# Reading a minibinder's interface with a DUF4446 domain

The starting design is an 84-residue minibinder that lays its β-strands against a largely hydrophobic sheet of the target, a DUF4446 domain-containing protein from Armatimonadota.

Target: MEQKLAELEGRSTRLENALAVSKRHLGLVRYDAFDDVGGNQSFTMAVYDDAGNGAVLTSIIGRTDCRVYCKPLVNGRSERDLSQEEQRAIREAKAAGPKPILSPE

Starting design: MKILEKREYEVYSDDEKGIDISVSIYYLEDDGEIYTLIAVDRSINGDSNFVAFVLLDENIDILKVKFYKEGFDESFEKIMELIQ

In silico complex, binder last:
């Protein structure tokens, strides 16, 4: 009996954790410093859950390599200074609101 | 290892050059722990030539950043092995 209850609580906790960490807030800013050689493929994306936990991702996609930089967001804040593009991505995420879910909450 | 959710976003598309860049966000569960895997995939004429992964734990700490110059499926298998 007690083992079955612990199993059900473990399953319920995993489902609740999955919902809580769904990163359904997204903002995107693209860079177009040059328009002739794929230089506009770089971007900054803010992605976070309803509690403001997530990341701000910057991808620089160049000629022969791809670089990705990531700054954590905790409760909507970063301990590191955010660039103007990173701040814009967060503002875009707030303006767009959470992404839709198939089922009502 | 389970994939709880995948969200995919097209970030860039140039039909004339055949270049597409997408970002996929995977929510993974392994033995009660939640991970977020962010995948950046650049393809040329339908073939991936750069794949980058950023792996975050449940506290949003960056665990790994890996880059691959092979197809997406091969790259995905490699990063999944590193998570386990």
């Amino acid at each position: 009996m007690e083992q079955k209850l612990a199993e059900l609580e473990g399953r319920s906790t995993r489902l609740e954790n999955a919902l809580a960490v769904s990163k359904r807030h997204l903002g995107l800013v693209r860079y177009d410093a040059f328009d002739d050689v794929g230089g506009n493929q770089s971007f900054t994306m803010a992605v976070y859950d309803d509690a403001g936990n997530g990341a701000v991702l910057t991808s620089i996609i160049g000629r022969t390599d791809c670089r990705v930089y990531c700054k954590p967001l905790v409760n909507g804040r970063s301990e590191r200074d955010l660039s103007q593009e990173e701040q814009r991505a967060i503002r875009e995420a707030k303006a767009a609101g959470p992404k839709p879910i198939l089922s009502p909450e | 290892m389970k994939i709880l959710e995948k969200r995919e976003y097209e970030v860039y598309s140039d039909d004339e050059k055949g270049i597409d860049i997408s970002v996929s966000i995977y929510y993974l569960e392994d033995d009660g722990e939640i991970y977020t895997l962010i995948a950046v995939d650049r393809s040329i004429n339908g073939d991936s030539n750069f794949v980058a992964f950023v792996l975050l734990d449940e506290n949003i700490d960056i665990l790994k950043v890996k880059f691959y110059k092979e197809g997406f499926d091969e790259s995905f298998e490699k990063i999944m092995e590193l998570i386990q």

Binder Y9, V11, V23 and V40 lie against target L26, L28, F43 and M45. Binder F50, A52 and V54 follow target C66, V68 and C70, while I60 and I62 reach from a binder loop toward the stretch around target P72.

All structures and outcomes here are computed, inferred from a model of the complex and never measured. Each variant is made from, and compared with, the working design, meaning the best one so far.

## The central strands and the loop

Is the I21N/I60Y variant a stronger binder than the working design?

Prediction: No, weaker. Binder I21 in strand 2 normally rests on target Q41 and I61, and I60 on target N53, G54 and P72. The variant cannot be placed reliably, so its contacts are unknown. Lost hydrophobic surface at 21 or extra bulk at 60 could be responsible.

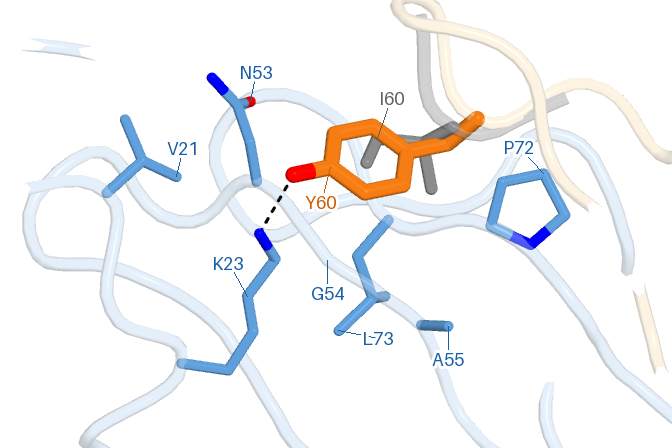
I60Y near target N53, G54 and P72, with the old side chain gray, the new one orange and target residues blue. Each close-up shows one of several predicted models, with close polar atoms joined by dashes; some don't hold up in repeat predictions, and the text doesn't count them.

I'm deciding whether to order E5L/R42Q. Does it bind better or worse?

Prediction: Far better, and both mutations are carried forward. Binder E5 in strand 1 only grazes target S22, and L5 finds no lasting partner. In strand 3, R42 hydrogen-bonds to target Q41 and leans on I61, whereas Q42 just brushes Q41 and F43. These contacts do not explain the gain. The binder also shifts, bringing its Y9, V11 and Y12 against target K99, M45 and L28 respectively, which may matter more.

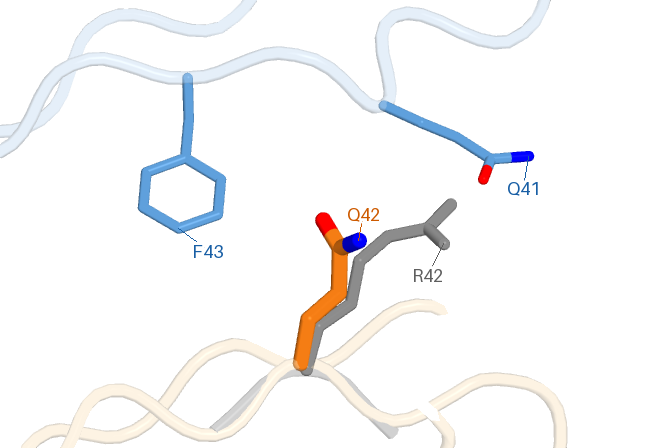
R42Q near target Q41 and F43, with the earlier binder laid onto the variant's pose.

How does I19N/F50D/I60F rate as a modification?

Prediction: Very harmful, most likely. Binder I19 skims target R30 and G39, F50 covers target F43, S59, I61, C66 and V68, and I60 now meets target N53, G54 and V74. No trustworthy pose emerges for the variant. Burying a charge at 50 could be costly, as could a ring at 60.

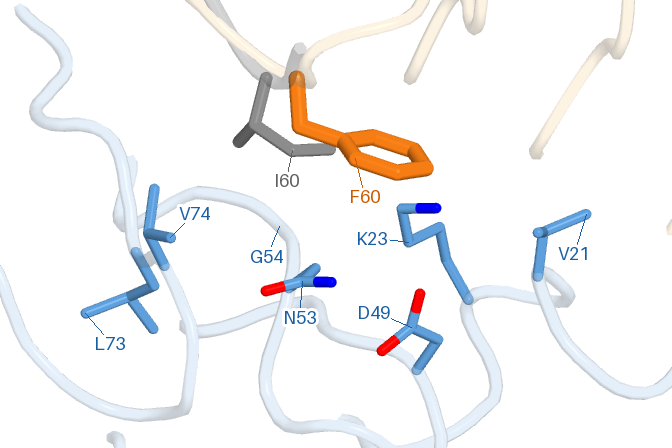
I60F near target N53, G54 and V74, with the variant laid onto the earlier design's pose.

## Strand 1 and the loop

Evaluate R7L/Y9H/I62M: better binder, worse binder or equivalent?

Prediction: A much worse binder. Binder R7 hydrogen-bonds to the backbone of target I101, which leucine can only lean on. H9 retains tyrosine's partners, target L26 and K99, with a smaller ring. M62 keeps target C70 but loses K71 and P72, so methionine may fit the loop less well than branched isoleucine.

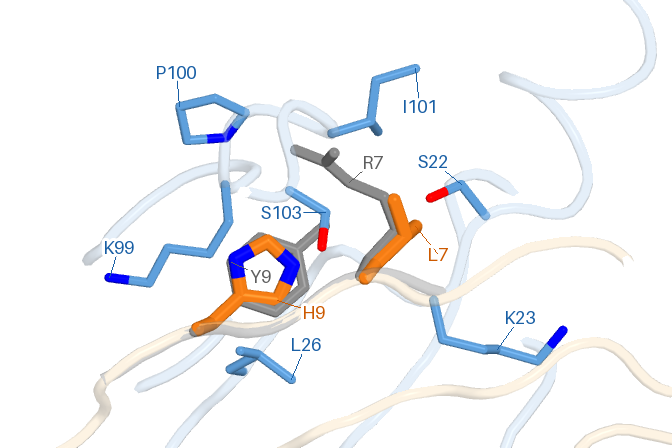
Y9H and R7L near target L26, K99 and I101.

## Strands 4 and 5 and their neighbors

Is I34L/F50Q/F67R stronger than the working design?

Prediction: Yes, stronger, and all three mutations stay. Binder position 34 has no stable target contact with either side chain. Q50 gives up target C66 and V68, keeps F43 and I61, and hydrogen-bonds to S59 and the Q41 backbone. Binder R67 preserves phenylalanine's contacts with target C66 and V68, adding hydrogen bonds to S59 and the backbone of target I60 and R67. Long polar side chains may suit this patch because they can both cover it and satisfy its polar groups.

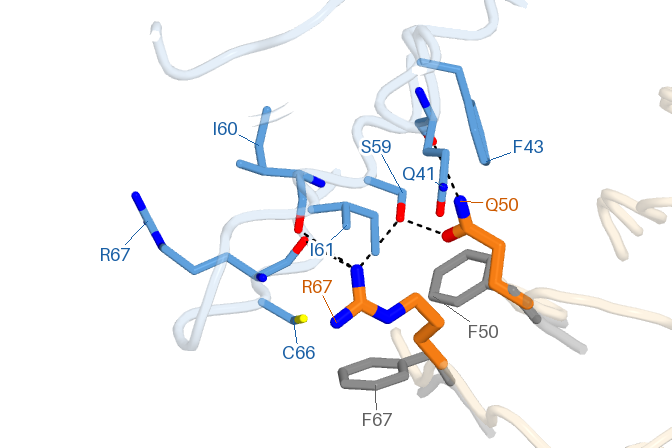
F50Q and F67R near target Q41, F43, S59, I61 and C66.

Would Y27L/Q50F bind better or worse?

Prediction: Far worse; binding drops sharply. Binder Y27 lies on target S22 and hydrogen-bonds to the K23 backbone, while leucine, lacking the hydroxyl, meets A18 instead. The restored F50 loses glutamine's hydrogen bonds and settles on nothing. The binder shifts, plausibly because polar anchors disappear at two separate sites.

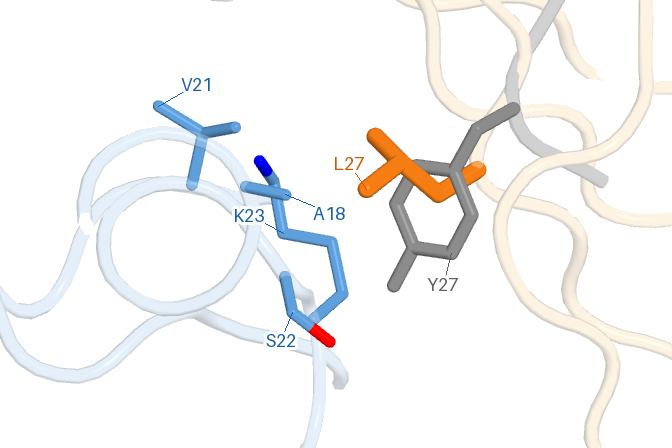
Y27L near target A18, S22 and K23.

How does I60V/V65W rate?

Prediction: Strongly harmful, most likely. The shorter V60 keeps target N53 and G54 but no longer reaches V74. In binder strand 5, V65 sits on target V68, Y69 and C70. Tryptophan loses Y69, though it hydrogen-bonds to the V68 backbone. Binder L56 also leaves target A55, suggesting that the large ring may disturb nearby packing.

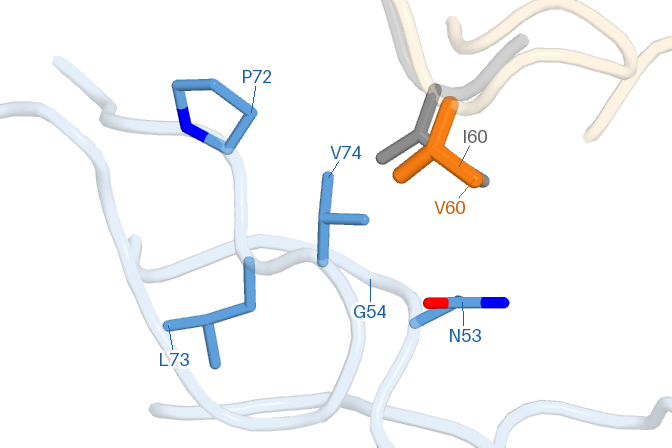
I60V near target N53, G54 and V74.

Is V65Y/K66V better, worse or equivalent?

Prediction: A far worse binder. Y65 hydrogen-bonds to target S59 and keeps V68, but abandons Y69 and C70. Binder K66 has only a glancing contact with target V68, and valine has no steady one. Both aromatic replacements at 65 lose Y69, hinting that a compact residue fits better, although neither is tested alone.

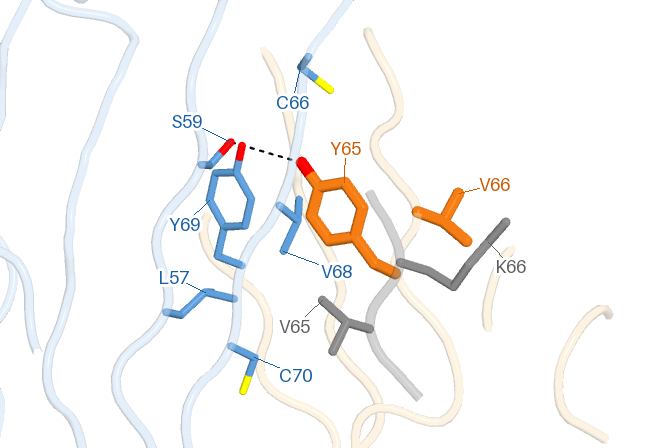
V65Y and K66V near target S59, V68, Y69 and C70.

Does Q50S/I62Q bind more strongly than the working design?

Prediction: No, more weakly. Serine at 50 still hydrogen-bonds to target S59, but falls short of Q41, F43 and I61. Glutamine at 62 loses isoleucine's hold on target C70, K71 and P72, and the binder moves. Reduced nonpolar contact is a reasonable explanation.

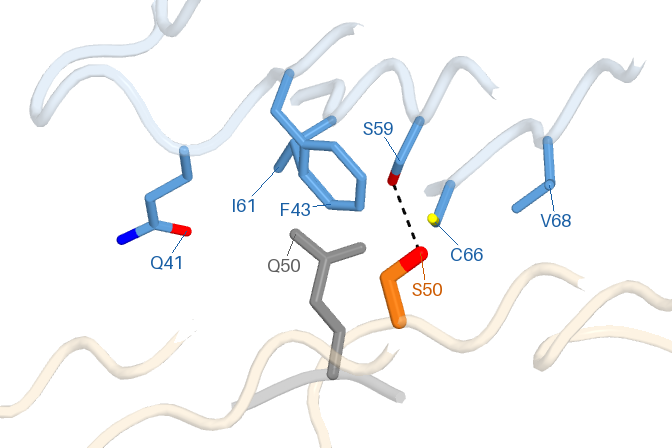
Q50S near target Q41, F43, S59 and I61.

## The middle of the sheet and its polar edge

If I order I38V/N49L, should I expect better or worse binding?

Prediction: Much worse. Binder I38 in strand 3 rests on target V47, while N49 in strand 4 hardly reaches target Q41. The variant has no dependable pose. Valine may leave a gap, but the contacts cannot establish why the drop is so large.

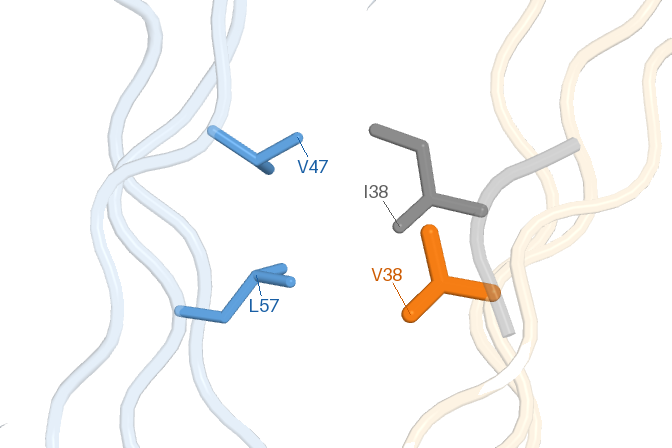
I38V near target V47 and L57.

How should I19D/A52I be rated?

Prediction: Beneficial, most likely, and both mutations join the working design. Where binder I19 merely skims target R30 and G39, aspartate forms a salt bridge with R30 and a hydrogen bond to Q41. A52 scarcely reaches the target sheet, whereas isoleucine fills the space against L57 and V68. Either the charge pairing or the fuller packing could help. Binder Q50 meanwhile retains only its bond to target S59.

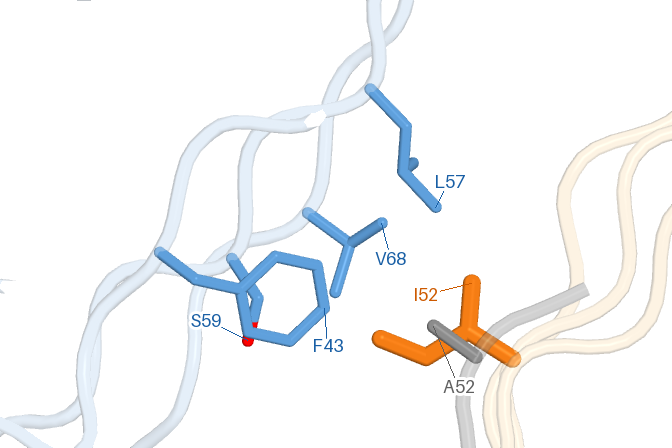
A52I near target F43, L57 and V68.

Evaluate D19S/Q50W: better, worse or equivalent?

Prediction: A worse binder. S19 hydrogen-bonds to target R30 and Q41 but cannot form the salt bridge. W50 exchanges the hydrogen bond to target S59 for contact with C66. Both mutations remove a polar pairing that may contribute.

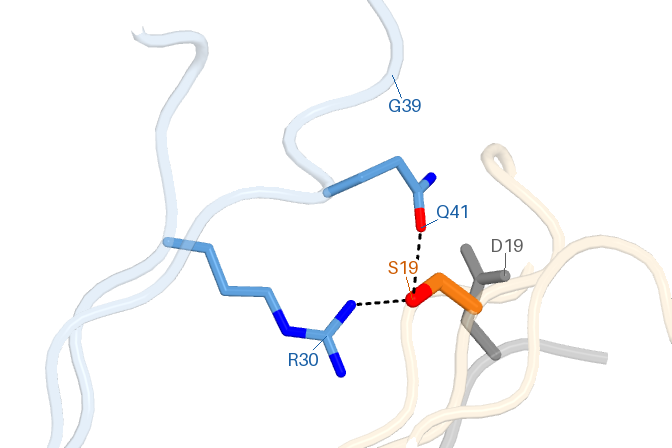
D19S near target R30, G39 and Q41.

Is Q50Y/I62Q the stronger binder?

Prediction: No, far weaker. Y50 lies against target I61 and C66 without bonding to S59. Q62 again loses target C70, K71 and P72, and although binder L63 takes up C70 and K71, that apparently does not compensate. Every replacement of Q50 occurs in a poorer variant, always alongside another mutation.

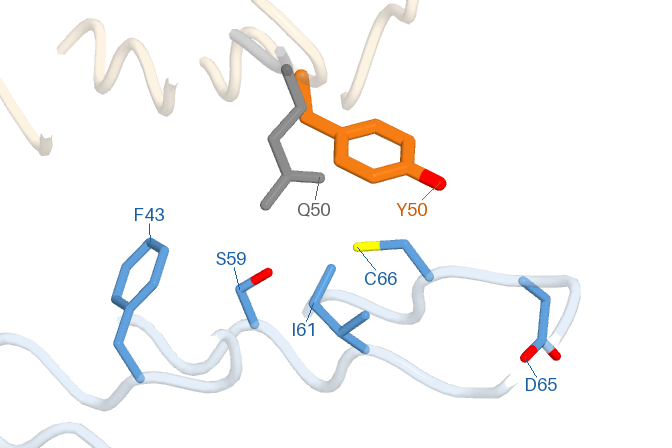
Q50Y near target S59, I61 and C66.

## The side facing target S22 to L26

Does I25H/Y27R/V40S improve binding or reduce it?

Prediction: Binding drops a great deal. H25 touches target K23, as isoleucine does, but R27 loses tyrosine's contact with target S22 and its bond to the K23 backbone. Binder V40 spans target F43, M45 and L57, while serine keeps only F43. A small polar group is probably a poor match for that hydrophobic center.

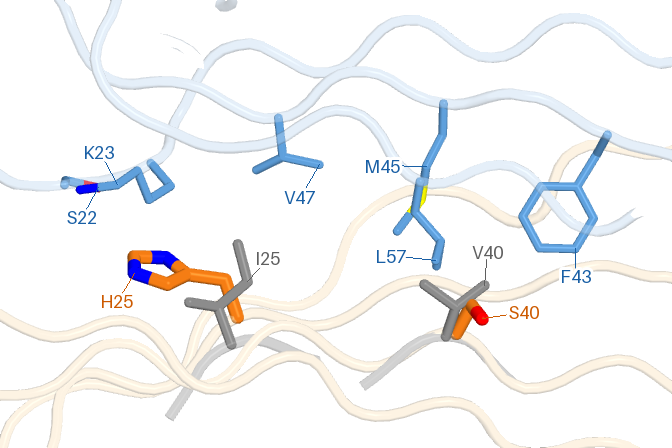
V40S and I25H near target K23, F43, M45 and L57.

What rating does Y9E/L56Q earn?

Prediction: Very harmful, most likely. Binder Y9 lies against target L26 and K99. Glutamate only brushes K99, despite its opposite charge. At the end of binder strand 4, Q56 loses leucine's contacts with target G54 and A55, and the pose changes. Both sites appear to prefer a broad nonpolar surface.

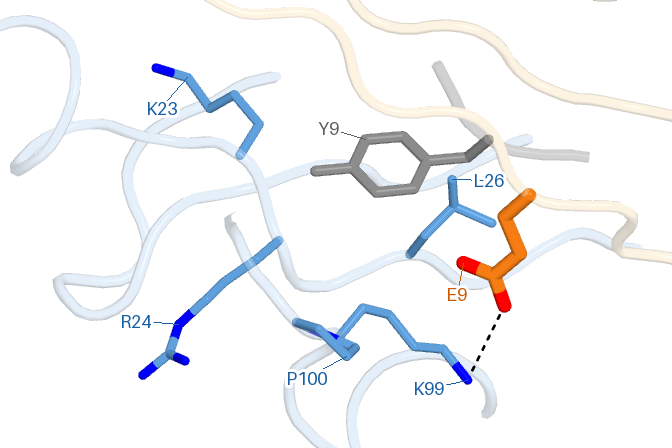
Y9E near target L26 and K99.

Is R7E/I60T/R67E better, worse or equivalent?

Prediction: Equivalent, so the working design stays. Binder E7 trades the backbone of target I101 for a hydrogen bond to S22. T60 keeps target N53 and G54 without V74, and E67 touches target C66 and V68 as arginine does. Unless opposing effects cancel, neither arginine's charge is essential. Losing V74 also looks tolerable, which points toward V65W in the earlier I60V/V65W result.

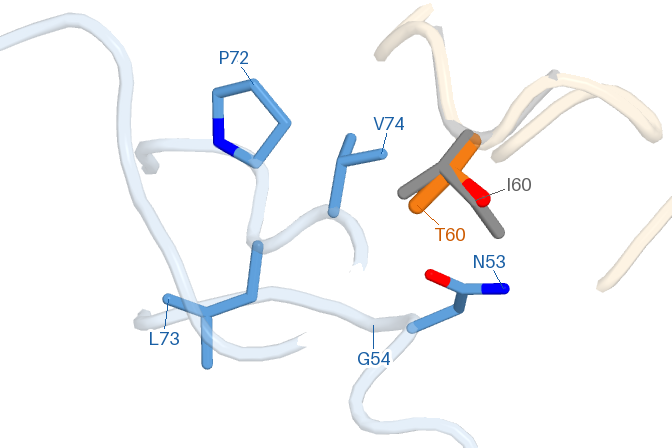
I60T near target N53, G54 and V74.

## What the target wants

The best design is the one reached with I19D/A52I, which also carries E5L, I34L, R42Q, F50Q and F67R. Its interface is confidently modelled, and it is predicted to bind far better than the start.

Final design: MKILLKREYEVYSDDEKGDDISVSIYYLEDDGELYTLIAVDQSINGDSNQVIFVLLDENIDILKVKRYKEGFDESFEKIMELIQ

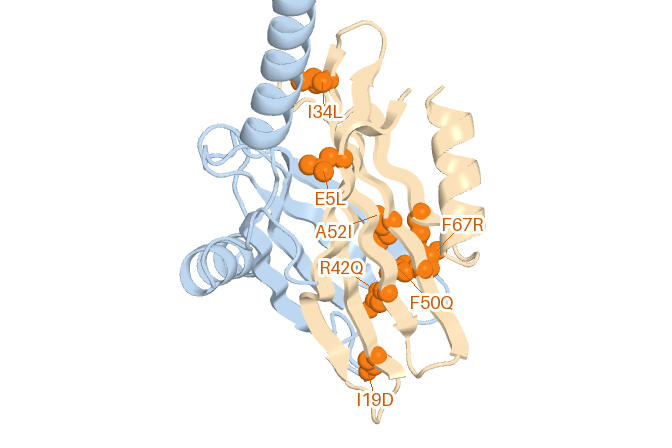
The whole final complex, with the target pale blue, the binder pale orange and side chains that differ from the start as orange spheres.

Because mutations come in groups, preferences at single positions remain inferences. The predictions favor a hydrophobic center, with binder I21, V23, I38, V40, I52 and V54 covering target L28, F43, M45, V47, L57, V68 and C70. Beyond it, they favor leucine at binder 56 against target G54 and A55, and isoleucine at 62 against target C70 to P72.

Around the rim, they favor tyrosines at binder 9 and 27, facing target L26 and K23, and an acid at 19 to pair with target R30. Glutamines at binder 42 and 50 supply hydrogen bonds to target Q41 and S59. Binder positions 7 and 67 seem to accept either charge.

The predictions argue against polar replacements at binder 21, 40, 56 and 62, against losing either rim tyrosine, and against aromatic rings at 50, 60 and 65.